# Substitutions in a minibinder against pyridoxal phosphate homeostasis protein

The target is bacterial pyridoxal phosphate homeostasis protein.

Target sequence: MSLTPDDIAANLAAVRARVAAAVARRGPGPVPTLIGVGKKQPAEAVIAACRAGLGDLGENYAQELVAKAELVAAAVTPPRWHFIGPLQTNKVRKVVSVGALVHTVDRPALVDELAREVERLRAGRGATTPLEVLVEVNVGDEVQKAGVSAADLPALLDRIATRPELRCVGLMAIPPEGDPEQTRPYFARLRELLRREAAIARPGVDLVHLSMGMSADFEVAIEEGATMVRVGTAIFGARPPRA

Starting binder sequence: MTPEELVKLFKNDEEFDAYMRVLADMMAAAGGEDKLAIALLIVSLFYAYRKYTLENGLDKDIDL

Backbone model:
Amino acid sequence: MSLTPDDIAANLAAVRARVAAAVARRGPGPVPTLIGVGKKQPAEAVIAACRAGLGDLGENYAQELVAKAELVAAAVTPPRWHFIGPLQTNKVRKVVSVGALVHTVDRPALVDELAREVERLRAGRGATTPLEVLVEVNVGDEVQKAGVSAADLPALLDRIATRPELRCVGLMAIPPEGDPEQTRPYFARLRELLRREAAIARPGVDLVHLSMGMSADFEVAIEEGATMVRVGTAIFGARPPRA
Amino acid sequence: MTPEELVKLFKNDEEFDAYMRVLADMMAAAGGEDKLAIALLIVSLFYAYRKYTLENGLDKDIDL
Repeated sequence: MSLTPDDIAANLAAVRARVAAAVARRGPGPVPTLIGVGKKQPAEAVIAACRAGLGDLGENYAQELVAKAELVAAAVTPPRWHFIGPLQTNKVRKVVSVGALVHTVDRPALVDELAREVERLRAGRGATTPLEVLVEVNVGDEVQKAGVSAADLPALLDRIATRPELRCVGLMAIPPEGDPEQTRPYFARLRELLRREAAIARPGVDLVHLSMGMSADFEVAIEEGATMVRVGTAIFGARPPRA
Repeated sequence: MTPEELVKLFKNDEEFDAYMRVLADMMAAAGGEDKLAIALLIVSLFYAYRKYTLENGLDKDIDL
């Protein structure tokens, strides 16, 4: 059974308070974007979060994204959509049709298909804004996990730079499972990779964002410089401990 | 047939995904109230599928 709108508003307020506290511990810098992860949540829960002031929503499944985008647009001013799950090339059209920020670019074939679909969608419309993307990095070097290796990251960014339909604005990671302090070194590693690659000028590659940190560890990720955090269960899952 | 009954018929995630792809294509081709009705069905099926797979120890999603 899904939470009530009041439960969701209370959970969102509690998460925002935790974000603010983590920002205070981190020190000066921008407040990270809070992305509410709506995967497999009912439409009314996502709409309630938007009504409570959530401006950014993340989805893992292309079919769910396009359906939620329709339902949300019928009910409220649309949020910014983020696609944060694995993206098969045969689903690229759905994701591009929403204009979602894609966090999970990790291979040349996906870069090429995204660019092709942006060109197709915008054919005959004159100059258009590039689709923003983040490159997902396998910071744990786990053989069967998503994300480009640190070694292959520069070549993938070079590939994106040849595609004027796309603009890479940062990096994303999901670290190996662990307690929040065990995930801290991986967040620091992603920050260092971003700094290293930002020093190399590439057209259409403006590395400013770090998408890292989820319900269990977003405070640690903020302390390490996250600019976007992806929070699902803390907003949509359990009832708040106190209203 | 309710979404809760329908999701029990899928053998695995690949069958669920294939069904969702057909529905999403139907939604894209539909207009007006039909589009929103299909959109609601898609979201309801994702929700029901999560409940079903969690209840049966089949859910492999990372908890965010």

Every structure and effect on binding below comes from a computer model, so each is a presumably reasonable estimate and none is a measurement.

## Mutant 1

The binder's Met20 rests on target Gln63, its Ala39 on target Ala67 and Leu71, and its Tyr47 on target Gln41 and Pro42. Might a mutant with Met20 to Arg, Ala39 to Leu and Tyr47 to Phe bind more poorly than the starting sequence?

Prediction: Yes, far poorer binding is expected. No reliable bound structure emerges, and this mutant alone cannot separate the three substitutions. The starting design remains the parent sequence.

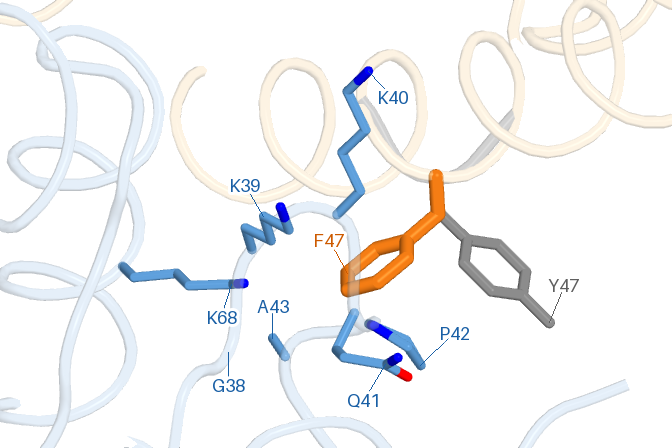
Tyr47 to Phe, overlaid on the parent pose near target Gln41 and Pro42, with the old side chain gray, the new one orange and target residues blue. In every panel, a dashed line is a polar contact in that particular model; some don't hold up in repeat predictions, and the text doesn't count them.

## Mutant 2

Binder Tyr47, on helix 3, lies against the target loop carrying Gln41 and Pro42. Does Tyr47 to Phe alone strengthen binding?

Prediction: No, binding should be much weaker, and the binder's placement becomes uncertain. Only a hydroxyl is removed, which suggests that a wholly nonpolar side chain suits this spot poorly, although the contacts do not explain so large a loss.

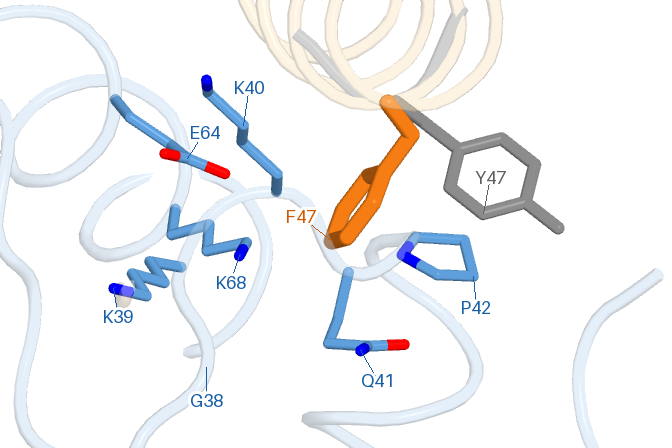
Tyr47 to Phe, overlaid on the parent pose beside target Lys40, Gln41 and Pro42.

## Mutant 3

Imagine a binder with Lys35 to Thr, Ile42 to Ala and Tyr47 to Ile. In the parent sequence, Lys35 touches target Glu70, Ile42 touches target Ala67, and Tyr47 meets target Gln41 and Pro42. How would affinity compare?

Prediction: Affinity should be far lower, and no dependable complex forms. Removing a positive charge near a glutamate, shrinking a packing residue and making position 47 nonpolar could each contribute.

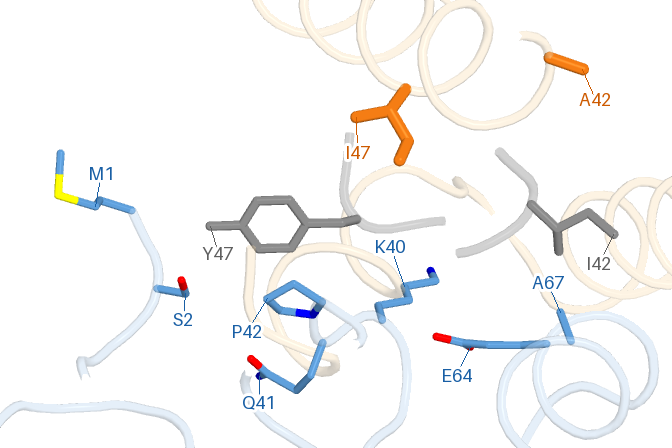
Tyr47 to Ile and Ile42 to Ala, overlaid on the parent pose near target Gln41, Pro42 and Ala67.

## Mutant 4

Leu64, the binder's last residue, nestles against target Val37, Lys39 and Met214, while its backbone hydrogen bonds to target Ser215 and Thr233. Is binding lost with Leu64 to Asp?

Prediction: Yes, predicted binding declines sharply, leaving no clear docking position. A short, charged aspartate probably cannot replace leucine's hydrophobic packing, and it is costly to shield from water.

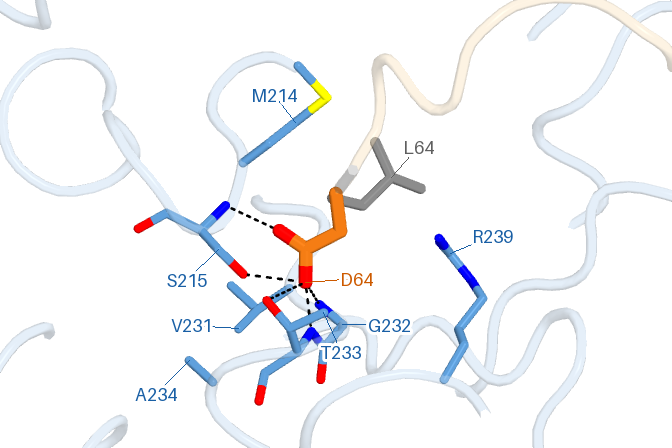
Leu64 to Asp, with target Met214, Ser215, Gly232 and Thr233.

## Mutant 5

Binder Asp17 hydrogen bonds to target Gln63 and forms a salt bridge with target Lys91, which binder Arg21 also touches. Binder Leu64 sits against target Val37, Lys39 and Met214. Should combining Asp17 to Trp, Arg21 to Tyr and Leu64 to Arg give worse binding than the parent sequence?

Prediction: Yes, it should be far worse, and the model cannot place the binder reliably. Losing the salt bridge and putting a charge among hydrophobic groups are both plausible causes, but neither is tested alone here.

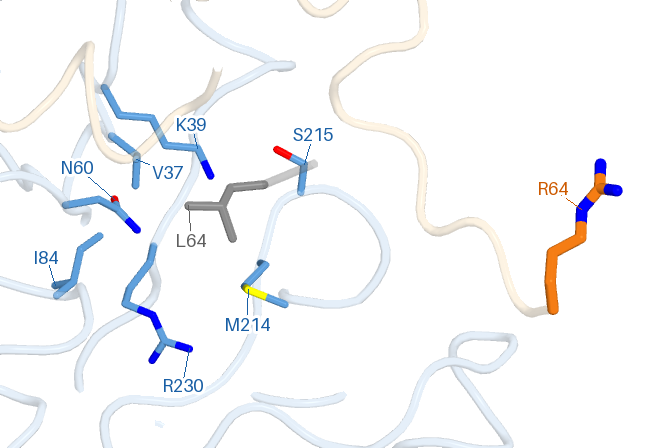
Leu64 to Arg, overlaid on the parent pose among target Val37, Lys39, Met214 and Arg230.

## Mutant 6

Asp61, in the binder's tail, forms a salt bridge with target Lys40 and a hydrogen bond with target Tyr61. Might the Asp61 to Trp mutant be expected to bind more poorly?

Prediction: Yes, much poorer binding is expected. Tryptophan leans on the same two residues but makes neither polar bond, so added bulk appears to be a poor exchange for the carboxylate.

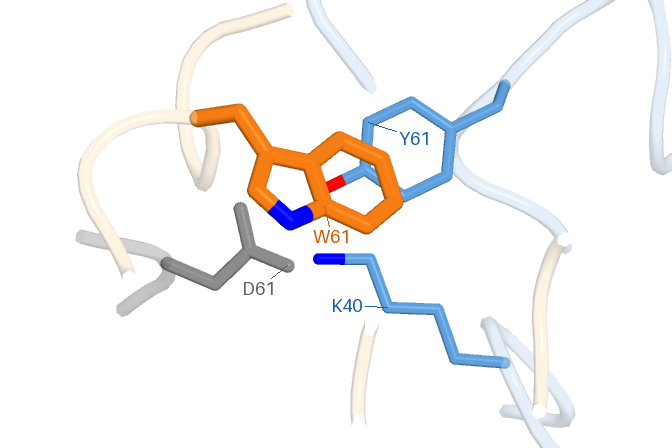
Asp61 to Trp beside target Lys40 and Tyr61, with the parent binder overlaid on the new pose.

## Mutant 7

Does Tyr47 to Asp, which removes the binder ring lying against target Gln41 and Pro42, strengthen binding?

Prediction: No, modelled binding stays about the same, and the parent sequence is kept. Asp47 only grazes target Lys40, binder Val43 loses contact with target Pro42, and binder Phe46 with target Lys40. Perhaps in compensation, binder Arg50 gains packing on target Tyr61 and a salt bridge to target Glu64. Since aspartate is tolerated and phenylalanine is not, polarity may matter more here than a ring.

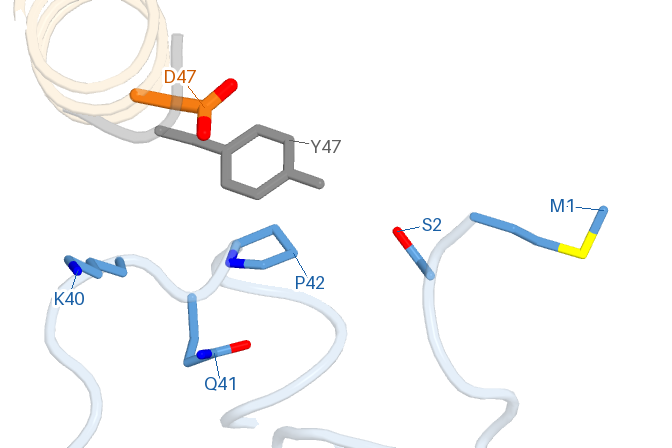
Tyr47 to Asp, with target Lys40, Gln41 and Pro42.

## Mutant 8

Imagine a binder with Lys11 to Glu, Tyr47 to Glu and Leu64 to Tyr. Lys11 has no lasting target contact, Tyr47 touches target Gln41 and Pro42, and Leu64 touches target Val37, Lys39 and Met214. How would affinity compare with the parent sequence?

Prediction: Affinity should be comparable, and the substitutions are not carried forward. Glu11 also lacks a steady partner, while Glu47 touches target Pro42. Tyr64 extends to target Asn60, Ile84 and Arg230, and binder Asp61 gains a salt bridge to target Lys39. Gains and losses may be cancelling.

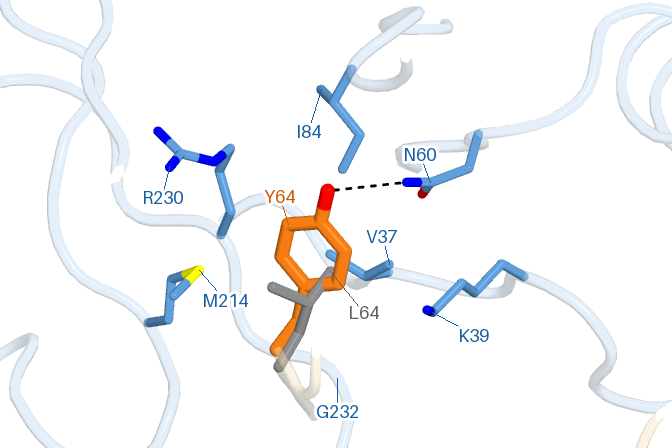
Leu64 to Tyr, with target Val37, Asn60, Ile84, Met214 and Arg230.

## Mutant 9

Is binding lost with Leu64 to Tyr alone, at the binder position that rests on target Val37, Lys39 and Met214?

Prediction: No, predicted binding improves, and this mutant becomes the parent sequence. Tyr64 keeps those contacts, adds target Asn60, Ile84 and Arg230, and hydrogen bonds to that asparagine. Its backbone pairs with those of target Ser215 and Gly232. Binder Asp61 also gains a salt bridge to target Lys39, and binder Ile62 meets target Met214.

The larger, polar-tipped ring probably fills this pocket more completely. The other two substitutions in mutant 8, singly or together, apparently offset this benefit.

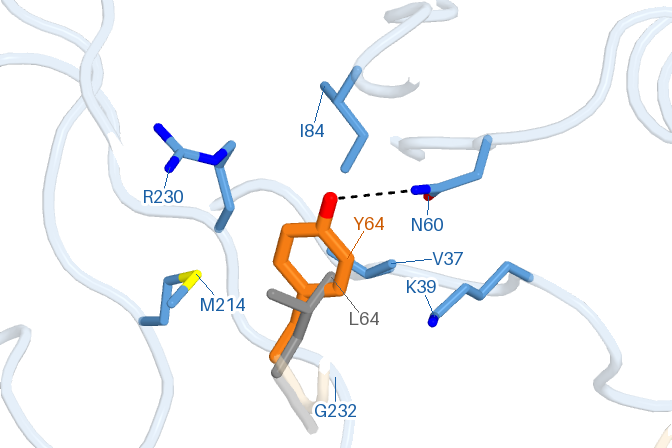
Leu64 to Tyr, surrounded by target Lys39, Asn60, Ile84, Met214 and Gly232.

## Mutant 10

Binder Leu36 touches target Glu70 and Ala74, binder Ala39 faces target Ala67 and Leu71, and binder Tyr64 fills the pocket by target Asn60. Should Leu36 to Ile, Ala39 to Leu and Tyr64 to Leu together worsen binding?

Prediction: Yes, it should be far worse, with no trustworthy bound arrangement. Restoring leucine presumably gives up the tyrosine's benefit. The other substitutions may disturb the fit between the helices, but their share is unknown.

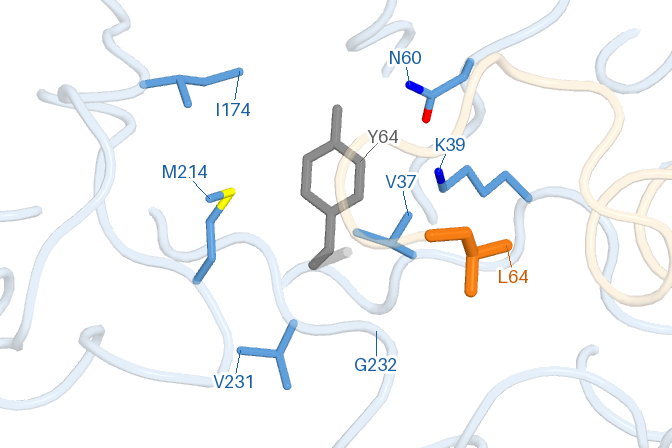
Tyr64 to Leu, overlaid on the parent pose near target Val37, Lys39, Asn60 and Met214.

## Mutant 11

Binder Glu55, late in helix 3, lies against target Arg242. Might the Glu55 to Tyr mutant bind more poorly?

Prediction: Yes, far poorer binding is expected, and the complex is no longer well defined. A negative charge may help beside the target's arginine-bearing tail, though this modest contact hardly accounts for the size of the drop.

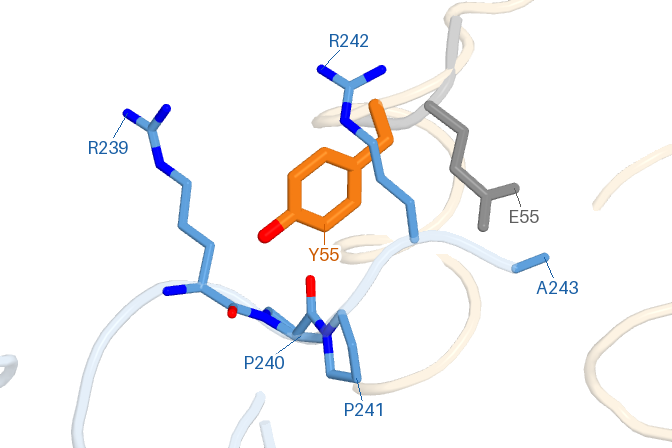
Glu55 to Tyr, overlaid on the parent pose beside target Arg239 through Ala243.

## Mutant 12

Binder Lys35, early in helix 3, leans on target Glu70. Does Lys35 to Asn strengthen binding?

Prediction: No, computed binding gets much weaker, and the binder has no clear placement. Asparagine is shorter and neutral, so it probably loses both the reach and the electrostatic attraction to the glutamate.

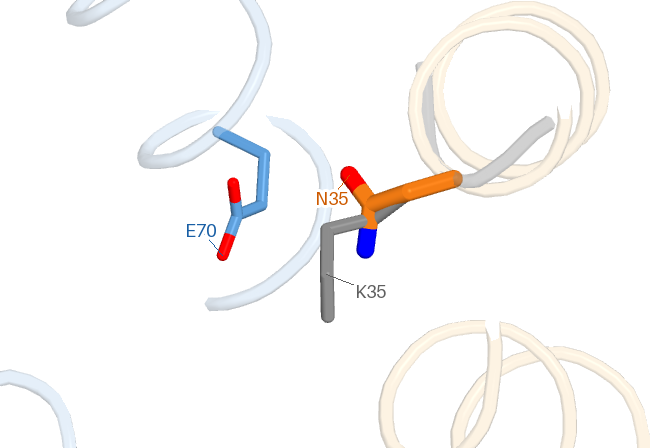
Lys35 to Asn, overlaid on the parent pose next to target Glu70.

## Mutant 13

Imagine a binder that differs from the parent sequence only by Leu54 to Tyr, at a helix 3 position touching target Arg239. How would its affinity compare?

Prediction: Higher affinity is expected, and Tyr54 joins Tyr64 in the parent sequence. The new residue lies along target Arg239, Pro240 and Arg242. It hydrogen bonds to the backbone of target Pro240, while its own backbone bonds to target Arg242. This broader hold on the target's tail seems to outweigh a lost contact between binder Ile62 and target Met214.

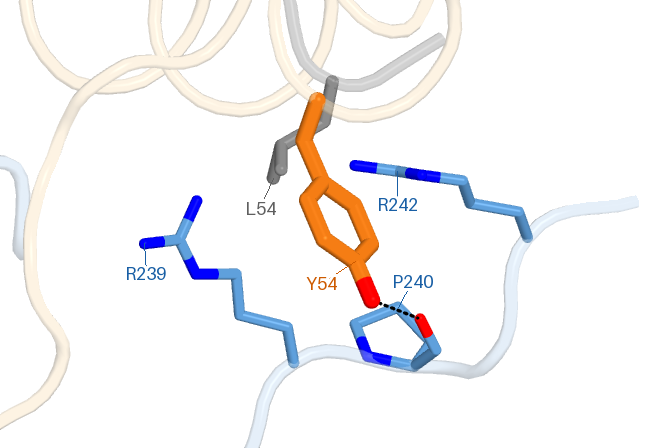
Leu54 to Tyr, with target Arg239, Pro240 and Arg242.

## Mutant 14

Binder Tyr47 now touches target Gln41 and Pro42 and hydrogen bonds to the backbone of target Met1 and Ser2. Binder Arg50 meets target Lys40 and Arg239, and binder Tyr54 lies along target Arg239, Pro240 and Arg242. Is binding lost with Tyr47 to Glu, Arg50 to Gly and Tyr54 to Arg?

Prediction: No, a gain is expected, and all three enter the parent sequence. Glu47 touches target Pro42, and Gly50 just brushes target Lys40. Arg54 keeps the tyrosine's packing partners and its bond to target Pro240, and pairs backbone to backbone with target Ala243. Binder Ile62 regains target Met214.

Removing Arg50 may relieve repulsion from target Arg239, yet Arg54 brings its own positive charge close to both target arginines. Charge alone is therefore an incomplete explanation, and no single substitution can take the credit.

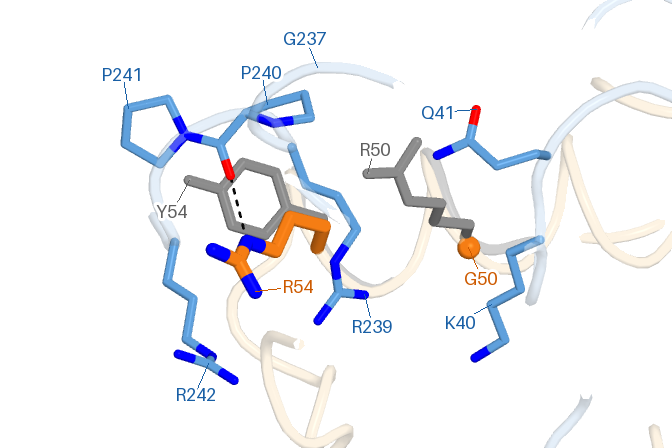
Tyr54 to Arg and Arg50 to Gly, with target Lys40, Arg239, Pro240 and Arg242.

## Mutant 15

Asp59, in the binder's tail, forms salt bridges with target Arg239 and Arg242 and a backbone hydrogen bond to the latter. Should the Asp59 to Arg mutant bind worse than the parent sequence?

Prediction: Yes, it should bind worse. Arg59 finds no stable partner, binder Asp61 loses its packing on target Lys39, and binder Ile62 loses target Ile174. Reversing the charge likely turns attraction into repulsion and loosens the neighbouring tail.

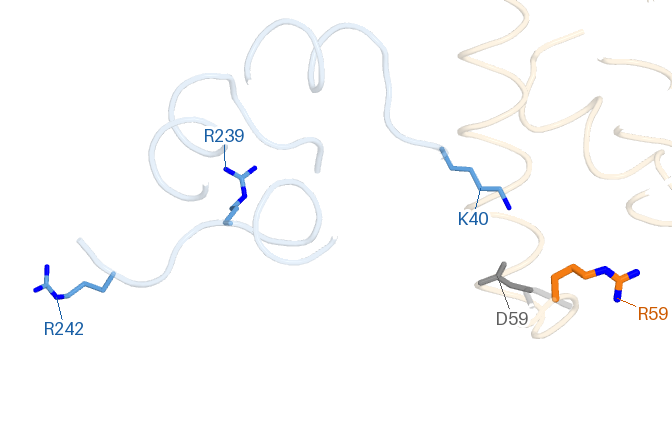
Asp59 to Arg, with target Lys40, Arg239 and Arg242.

## Mutant 16

Binder Asp17 bonds to target Gln63 and Lys91, binder Ala39 faces target Ala67 and Leu71, and binder Asp61 bonds to target Lys39, Lys40, Tyr61 and Arg242. Might Asp17 to Gln, Ala39 to Val and Asp61 to Glu together give poorer binding?

Prediction: Yes, far poorer binding is expected. Gln17 loses the aspartate's bonds and merely touches target Tyr61. Val39 adds a contact with target Glu70, binder Lys35 trades packing on that glutamate for a salt bridge, and binder Leu36 loses target Glu70 and Ala74. Glu61 retains its salt bridges and its bond to target Tyr61. Lost bonds at position 17 or crowding at position 39 thus seem likelier causes, though neither is isolated.

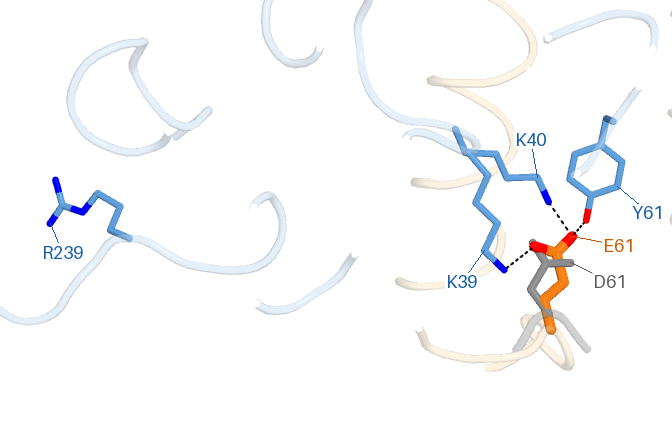
Asp61 to Glu, with target Lys39, Lys40 and Tyr61.

## Mutant 17

Binder Ile62 sits against target Ile174 and Met214, and its backbone hydrogen bonds to target Lys39. Does Ile62 to Met strengthen binding?

Prediction: No, binding should stay about the same, and Ile62 is retained. Methionine makes the same contacts, suggesting that either hydrophobic shape can cover this patch.

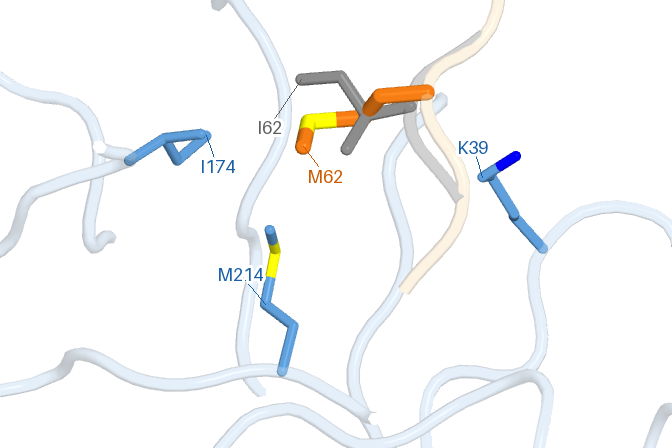
Ile62 to Met, with target Lys39, Ile174 and Met214.

## Mutant 18

Imagine a binder whose only substitution is Lys35 to Arg, at the position resting on target Glu70. How would its affinity compare with the parent sequence?

Prediction: Affinity should be roughly unchanged, and Lys35 stays. Arginine keeps the packing and adds a salt bridge to target Glu70, without evident benefit. Set beside the asparagine mutant, this suggests that length and positive charge are what count.

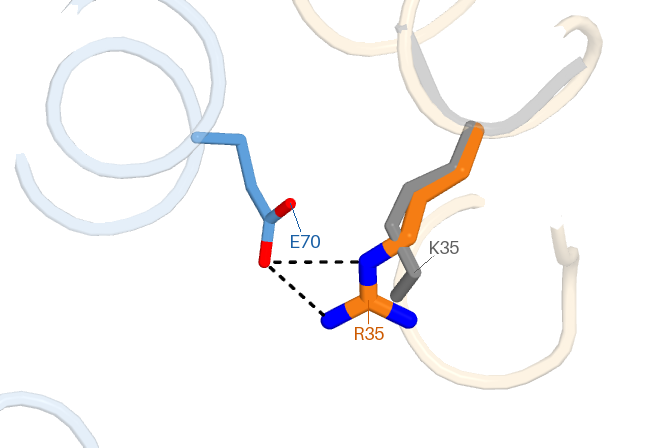
Lys35 to Arg, next to target Glu70.

## The best design and what this target wants

Mutant 14 is the best design overall and is predicted to bind far better than the start. Relative to that sequence, it carries Tyr47 to Glu, Arg50 to Gly, Leu54 to Arg and Leu64 to Tyr.

Final binder sequence: MTPEELVKLFKNDEEFDAYMRVLADMMAAAGGEDKLAIALLIVSLFEAYGKYTRENGLDKDIDY

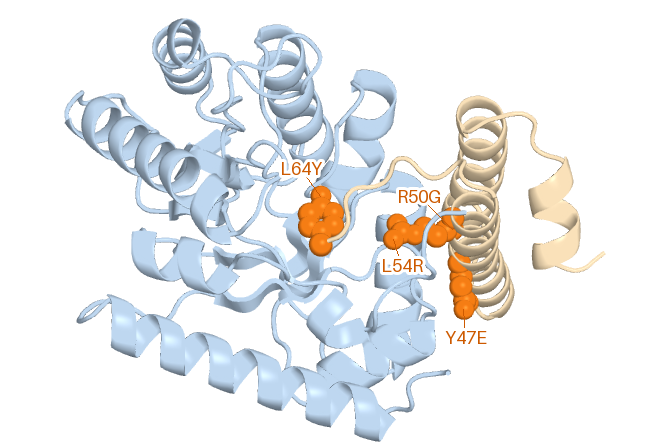
The final complex, with the target pale blue, the binder pale orange and the side chains that differ from the start as orange spheres.

The predictions favor an acidic binder tail ending in a large, polar-tipped ring. Binder Tyr64 fills the pocket lined by target Val37, Asn60, Ile84 and Met214, where aspartate fares badly. Binder Asp59 pairs with target Arg239 and Arg242, and binder Asp61 with target Lys39 and Lys40. Arginine at 59 or tryptophan at 61 weakens predicted binding, while position 62 accepts isoleucine or methionine.

Along the binder's helices, the predictions favor lysine or arginine over asparagine at 35, opposite target Glu70, and glutamate over tyrosine at 55. Position 54 does better with tyrosine than leucine, and position 47 tolerates aspartate but not phenylalanine. The benefit of Glu47, Gly50 and Arg54 is supported only as a set.

Binder Ala39, Ile42, Val43 and Phe46 supply nonpolar packing on the target helix running through Gln63, Ala67 and Leu71, while binder Asp17 bonds to target Gln63 and Lys91. Keeping position 39 small and position 17 acidic looks prudent, although both are changed only alongside other substitutions.